# A nanobody against a NifU family protein

The target is a NifU family protein from an Actinomycetota bacterium, and the sequence used here may be a single domain of it.

Target sequence: MTPEPSPTGLDAGLDAVRVFLGPDGADVTPTGWDPASGRLALRLELAGAECPECVIPQPMLGELMLGAIAEHAPEVQGVDLDDPRETDPAFTGH

Starting nanobody: QVQLVESGGGLVQAEGSLRLSCLVSGDVSNMLLMGWYRQAPGKQREFVARIYGDGRIEYADSVRGRFTISKDNSKKTLYLQMGSLQPEDTAVYYCRLFASGTYWGQGTQVTVSS

The predicted pose of the binder on its target:
């Protein structure tokens, strides 16, 4: 197991993001937290999404995540999102 | 209660045109993004076009140059003008809204005959 030092309120922030992800079968998983820089690493989970293209597009997703999370966990100053739609060639078609 | 109602679908011959409309009803604030998606039988739903609150527009490569998305904020209506239609454009077309929540319409059928 990897301890993930979580900001207080992170779960509430992630739940706010999931309002926009859940209807499409998508989810978000925290993958790291650096308290010194205030950077939160997240992974967009698309395995449950029948239409990955339907999931809210970048960069709107990134802005929404940071805004929602920082409202509940103010020590979060930035989000580093692993979005397979931008990093995996299998999501080409743009 | 927010609802999206599409209209304007139908049967059209190849190379024809159709105009889809999507009326947003109910009390909705902060309309961040509206778009059109489509789903042919047996296929995944796919992106067609979207328009952001600030006016930016994106199209799928398969429709660029043939389809035009627009909106009328005073009527709370999103439009998709479809030209040069081909049989592969046959699908149910869905309106989508991202605002205080995320919403889908019920869809409108577009059938393009060869």
């Amino acid at each position: 197991m990897t301890p993930e030092p979580s900001p207080t309120g992170l779960d509430a922030g992630l739940d706010a993001v999931r309002v926009f992800l859940g209807p499409d079968g998508a989810d978000v998983t925290p993958t790291g937290w650096d308290p010194a820089s205030g950077r939160l690493a997240l992974r967009l989970e698309l395995a449950g999404a029948e239409c990955p293209e339907c999931v809210i597009p970048q960069p709107m997703l990134g802005e929404l995540m940071l805004g929602a999370i920082a409202e509940h966990a103010p020590e979060v100053q930035g989000v580093d999102l692993d979005d397979p739609r931008e990093t995996d060639p299998a999501f080409t078609g743009h | 209660q927010v609802q999206l109602v599409e209209s304007g679908g139908g049967l059209v011959q190849a190379e024809g045109s159709l105009r889809l409309s999507c009326l947003v009803s109910g009390d909705v604030s902060n309309m961040l993004l509206m778009g059109w998606y489509r789903q042919a039988p047996g296929k995944q739903r796919e992106f067609v076009a979207r328009i952001y609150g600030d006016g930016r527009i994106e199209y799928a490569d398969s429709v660029r140059g043939r389809f035009t998305i627009s909106k009328d904020n005073s009527k709370k209506t999103l439009y998709l003008q479809m030209g040069s239609l081909q049989p592969e454009d046959t699908a149910v077309y869905y309106c989508r809204l991202f605002a205080s929540g995320t919403y889908w319409g019920q869809g409108t059928q577009v059938t393009v005959s060869s």

The site combines one helical stretch of the target, carrying V19, F20, P23 and D24, with the loop and helix residues from E50 to P57 and the helical M60 and L64. Much of this surface is hydrophobic, but E50, E53 and D24 add negative charge. Every structure and outcome described here is a computed prediction, and none has been measured in an assay.

Residues are numbered sequentially along each chain, without an antibody numbering scheme. In the starting design, the nanobody's CDR1 and CDR2 loops cover the target's P57 and M60, while CDR3 reaches F20, P23, D24 and I56. Framework residues meet the target's E50, E53 and C54. Each trial alters the nanobody and is compared with the working design, the highest-ranking sequence up to that point.

## CDR3 and the edge of CDR2

Trial 1 changes S to N at position 100, in CDR3, and the ranking stays about the same. Serine only grazes the target's F20, and asparagine brushes V19 and F20 just as lightly. The framework's Q44 also comes to rest against the target's E50. Exchanging small polar side chains at the rim seems to matter little, and S100 stays.

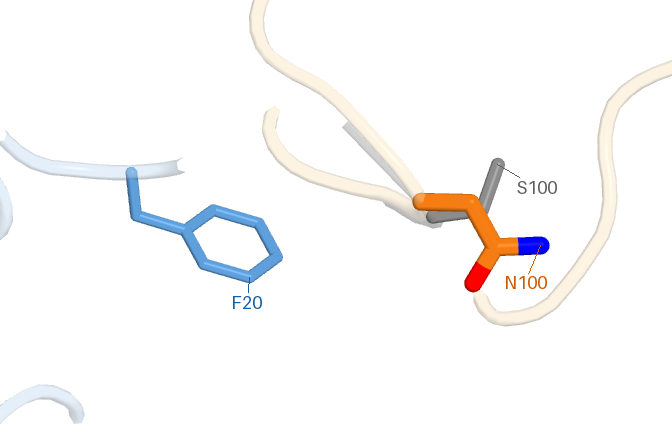
S to N at position 100 beside the target's F20, with the old side chain in gray, the new one in orange and target residues in blue. Only one of the repeated predictions is pictured each time, with dashes for its possible hydrogen bonds; the discussion ignores those that don't recur across predictions.

Trial 2, G to D at position 55 in CDR2, also ranks level with the working design. Neither residue keeps up any contact with the target, so the added charge presumably faces solvent. The change is not kept.

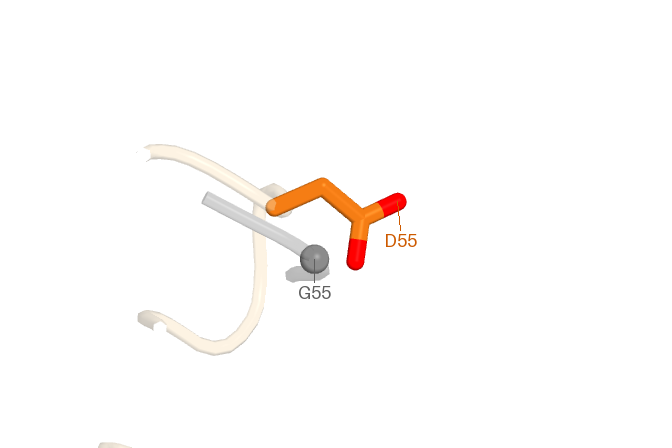
G to D at position 55, with no target residue near enough to be drawn.

In trial 3, T to D at position 102 in CDR3 ranks far lower. Threonine lies against the target's F20 and P23, whereas the aspartate variant cannot be placed on the target with confidence. A likely reason is that a carboxylate gives up favorable contact with water when it approaches these nonpolar rings, which offer no charge in return. T102 remains.

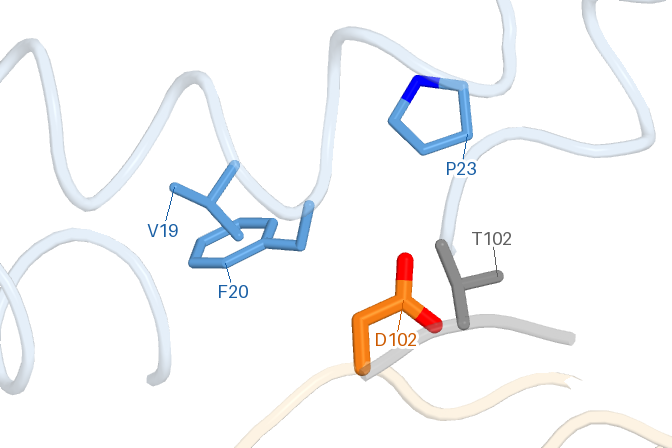
T to D at position 102, with the target's V19, F20 and P23.

Trial 4 changes F to I at position 98, in CDR3, and the design ranks higher. Phenylalanine contacts the target's I56, while the smaller isoleucine reaches both I56 and F20. Elsewhere, the nanobody's Q44 gains contact with the target's C51. A compact, branched hydrophobic side chain appears to fit between F20 and I56 better than a flat ring does. I98 enters the working design.

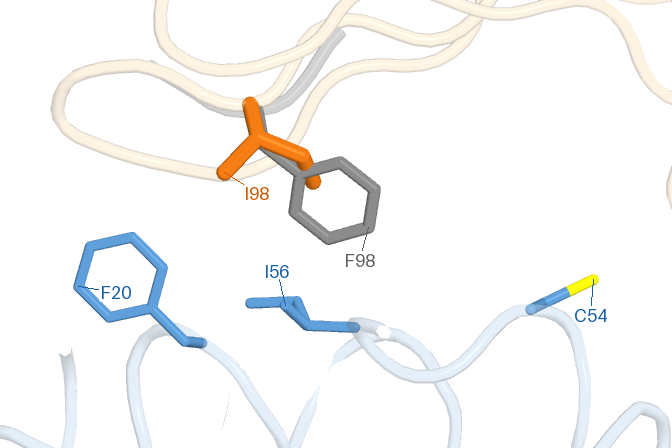
F to I at position 98, with the target's F20, C54 and I56.

Trial 5 combines S to D at position 100 with T to A at position 102, and the pair ranks higher. D100 skims the target's V19 and F20, where serine skimmed F20, and A102 keeps the contact that threonine made with F20. So small a shift does not explain the gain. Alanine may suit the nonpolar surface because it has no hydroxyl, and aspartate may suit an exposed rim, but their effects cannot be separated. Both are carried forward.

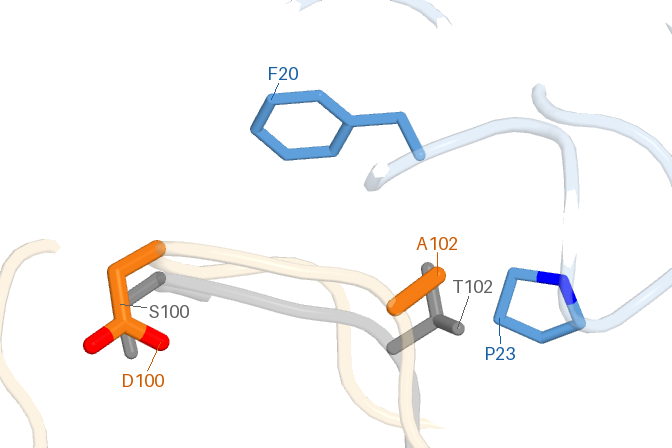
S to D at position 100 and T to A at position 102, with the target's F20 and P23.

## Around the target's M60, D24 and P57

Trial 6, L to G at position 32 in CDR1, ranks far lower. Leucine makes only glancing contact with the target's M60 and L64, and glycine makes none that lasts. The target's M60 also loses the nanobody's Y52 and meets I98 instead. The drop is large for so light a contact, which suggests that leucine helps shape CDR1 or position its neighbors, and that flexible glycine cannot. L32 is retained.

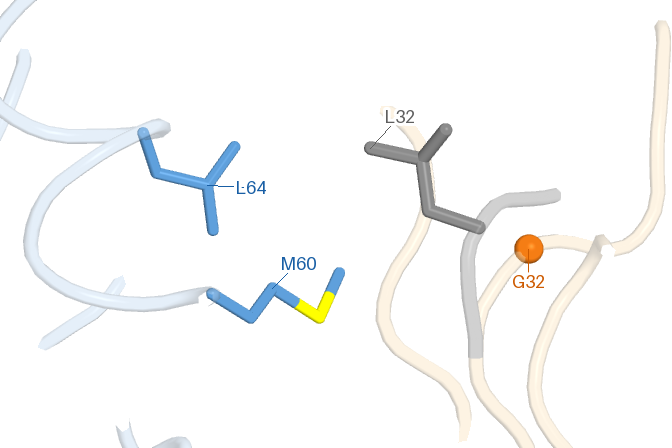
L to G at position 32, with the target's M60 and L64.

With trial 7, R to K at position 96 in CDR3, the design ranks higher. Both residues form a salt bridge with the target's D24 and a hydrogen bond to the backbone of its C54. The visible gains lie elsewhere, as the nanobody's F47 settles against the target's E53 and A102 against P23. Lysine's smaller charged tip may keep the polar links while letting the surrounding surfaces fit more closely. K96 joins the working design.

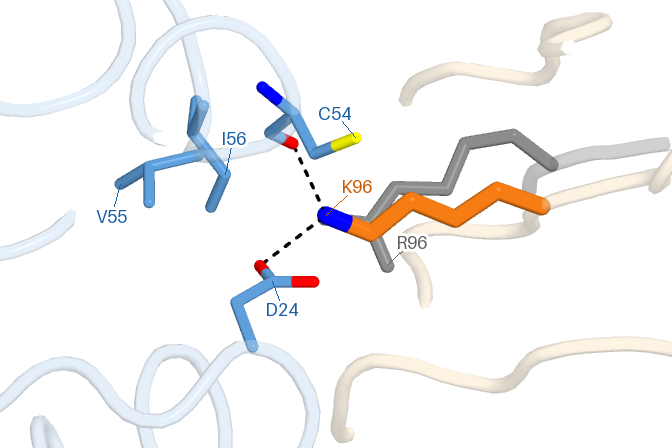
R to K at position 96, with the target's D24, C54, V55 and I56.

Trial 8 changes R to H at position 50, in CDR2, and ranks far lower. Arginine lies against the target's P57, but the histidine variant has no dependable predicted placement. Histidine is shorter and mostly uncharged, so it may lack both the reach to cover P57 and the attraction to an acidic site. Without a reliable structure this is only a guess. R50 stays.

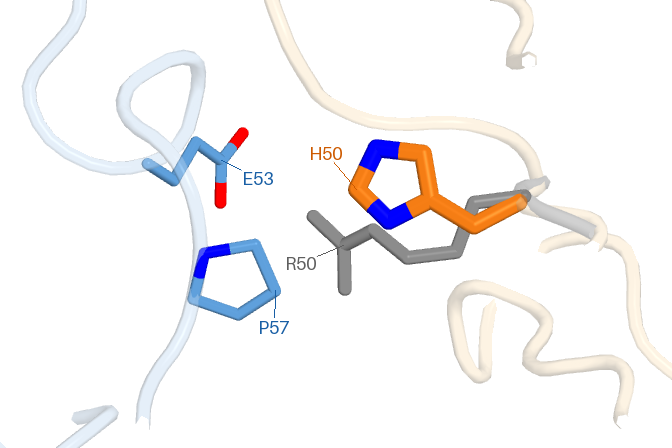
R to H at position 50, with the variant laid onto the earlier design's pose beside the target's E53 and P57.

## CDR3 against F20 and I56

Trial 9 pairs I to W at position 98 with A to F at position 102, and the result ranks far lower. In the working design, I98 bridges the target's F20 and I56, and A102 sits against F20 and P23. With both aromatic residues present, the predicted complex is uncertain. Crowding around F20 is plausible, although either ring could be responsible. Neither change is kept.

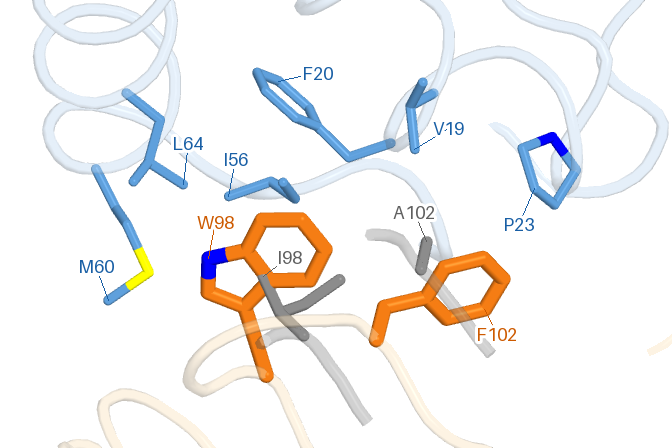
I to W at position 98 and A to F at position 102, with the target's V19, F20, P23, I56, M60 and L64.

Trial 10 makes I to Y at position 98 and D to I at position 100, and it too ranks far lower. Isoleucine's fit against the target's F20 and I56 and aspartate's light touch on V19 and F20 give way to a complex that cannot be modelled reliably. Tyrosine brings back a ring where isoleucine outranks phenylalanine, but the loss of charge at position 100 could also contribute. The pair is set aside.

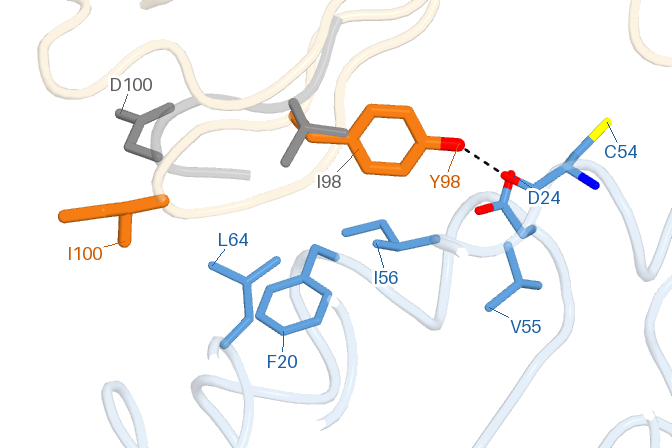
I to Y at position 98 and D to I at position 100, with the target's F20, D24, C54, V55, I56 and L64.

In trial 11, D to F at position 100 alone ranks lower. Despite its size, phenylalanine only brushes the target's V19 and F20, as aspartate does. The ring probably remains largely exposed, replacing a well-solvated group without burying useful surface. A hydrophobic neighbor on the target is therefore not reason enough for a hydrophobic side chain, and D100 remains.

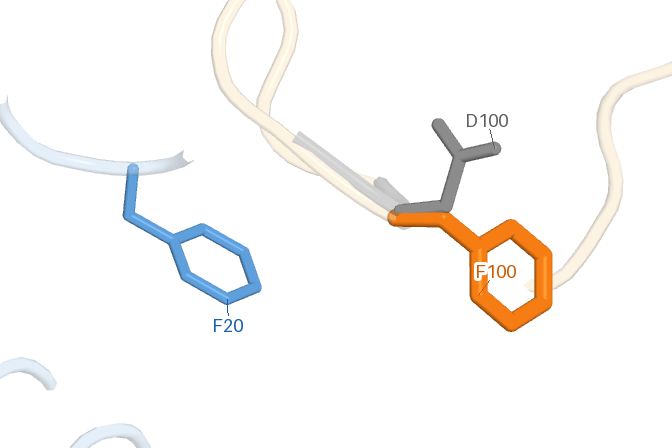
D to F at position 100, with the target's F20.

## The hydrophobic face shared by CDR1 and CDR3

Trial 12 changes L to I at position 33, in CDR1, and the design ranks lower. Leucine spans the target's P57 and M60, while isoleucine retains only M60. The two are isomers, but isoleucine branches closer to the backbone, and that shape apparently fits this surface less well. L33 is kept.

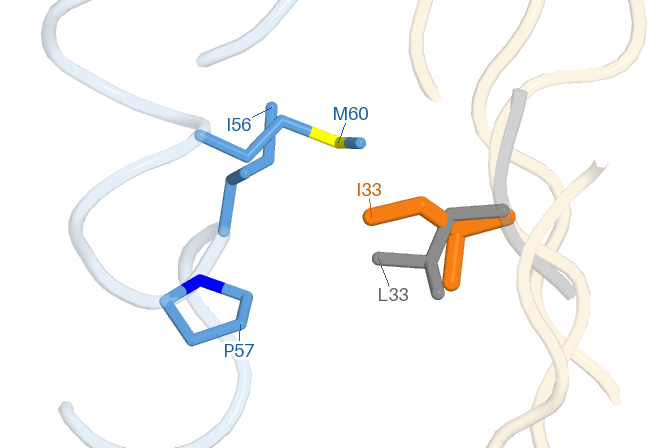
L to I at position 33, with the target's I56, P57 and M60.

Trial 13, I to D at position 98 with G to L at position 101, ranks far lower. D98 still meets the target's I56, but it loses F20 and puts a negative charge near the target's D24. L101 presses against V19 and F20, which glycine only grazes. The nanobody's L33 also loses M60 and gains I56, while Y52 gains P57. Charge repulsion in a hydrophobic spot is a likely cost, though replacing glycine could strain CDR3 as well. Both changes are discarded.

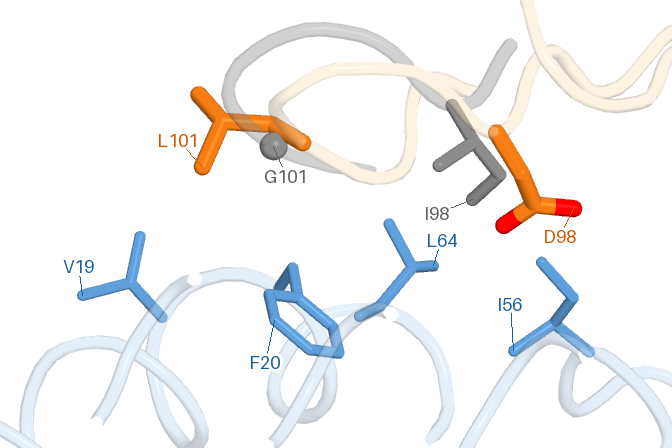
I to D at position 98 and G to L at position 101, with the target's V19, F20, I56 and L64.

Trial 14 combines L to F at position 33 with I to T at position 98 and ranks far lower. F33 keeps leucine's contacts with the target's P57 and M60 and adds I56, while T98 still reaches F20 and I56. These contacts do not account for the drop. The ring may be too bulky, or threonine's hydroxyl may be poorly suited to nonpolar surroundings. The working design is unchanged.

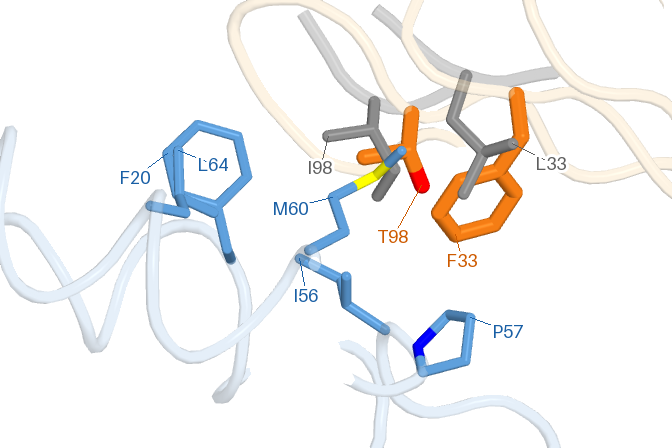
L to F at position 33 and I to T at position 98, with the target's F20, I56, P57, M60 and L64.

For trial 15, L to Y at position 32 together with D to L at position 100, the ranking is far lower. Tyrosine makes fuller contact with the target's M60 and L64 than leucine does, and L100 stays as loosely associated with V19 and F20 as aspartate. Again, added contact does not explain the outcome. An exposed hydrophobic residue at position 100 would echo trial 11, but tyrosine may also disturb CDR1. Neither is adopted.

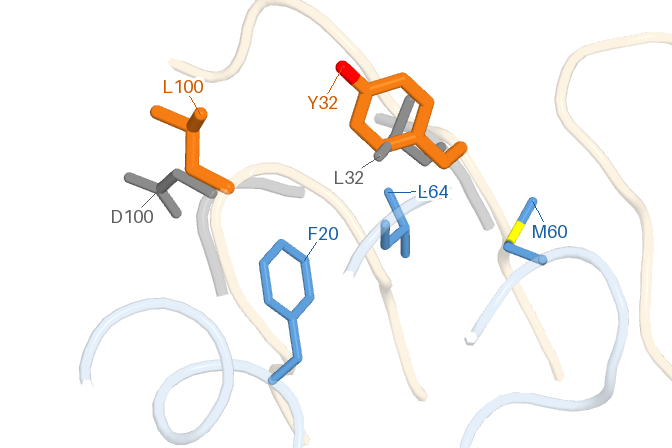
L to Y at position 32 and D to L at position 100, with the target's F20, M60 and L64.

Trial 16 changes A to M at position 99, in CDR3, and ranks about the same. Both residues make only marginal contact with the target's F20, so the longer side chain probably points away from the interface. A99 stays.

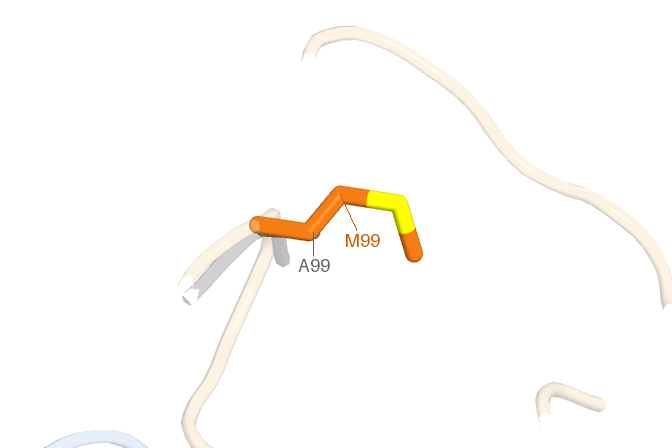
A to M at position 99, with no target residue close enough to be drawn.

## The complete interface

The best design overall is the one from trial 7. It carries R to K at position 96, F to I at position 98, S to D at position 100 and T to A at position 102, all in CDR3. It ranks far higher than the starting design, and its interface is predicted with confidence.

Final nanobody: QVQLVESGGGLVQAEGSLRLSCLVSGDVSNMLLMGWYRQAPGKQREFVARIYGDGRIEYADSVRGRFTISKDNSKKTLYLQMGSLQPEDTAVYYCKLIADGAYWGQGTQVTVSS

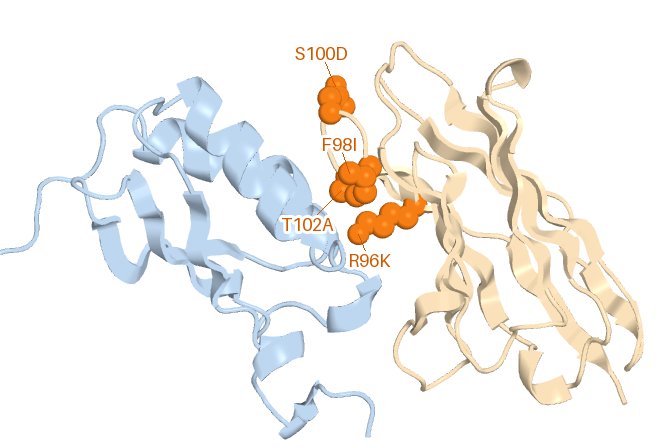
The whole final complex, with the target in pale blue, the nanobody in pale orange and the side chains that differ from the start as orange spheres.

The framework supplies much of this interface, although no trial alters it. Its Y37, R45 and W104 surround the target's C54, and W104 also meets P23 and hydrogen-bonds to D24. The nanobody's Q44 hydrogen-bonds to the backbone of the target's E50, and F47 uses its own backbone to bond with E53. That same E53 lies near the nanobody's E46, a pairing of like charges whose cost is untested.

Against this target, the predictions favor closely fitted side chains over added bulk. Position 96 suits a positive charge for the target's D24, with lysine ahead of arginine. Position 98 suits isoleucine between the target's F20 and I56, and position 102 suits a small, uncharged residue against F20 and P23. On the P57 and M60 side, the predictions favor keeping the nanobody's L33 and R50, along with the neighboring L32. Position 100 does best when polar or acidic, while positions 55 and 99 tolerate the changes tried.

The predictions disfavor aspartate at position 102, an exposed ring at position 100, and glycine at 32, isoleucine at 33 or histidine at 50. Larger aromatic or polar residues at position 98 also look unfavorable, though that evidence comes only from paired changes.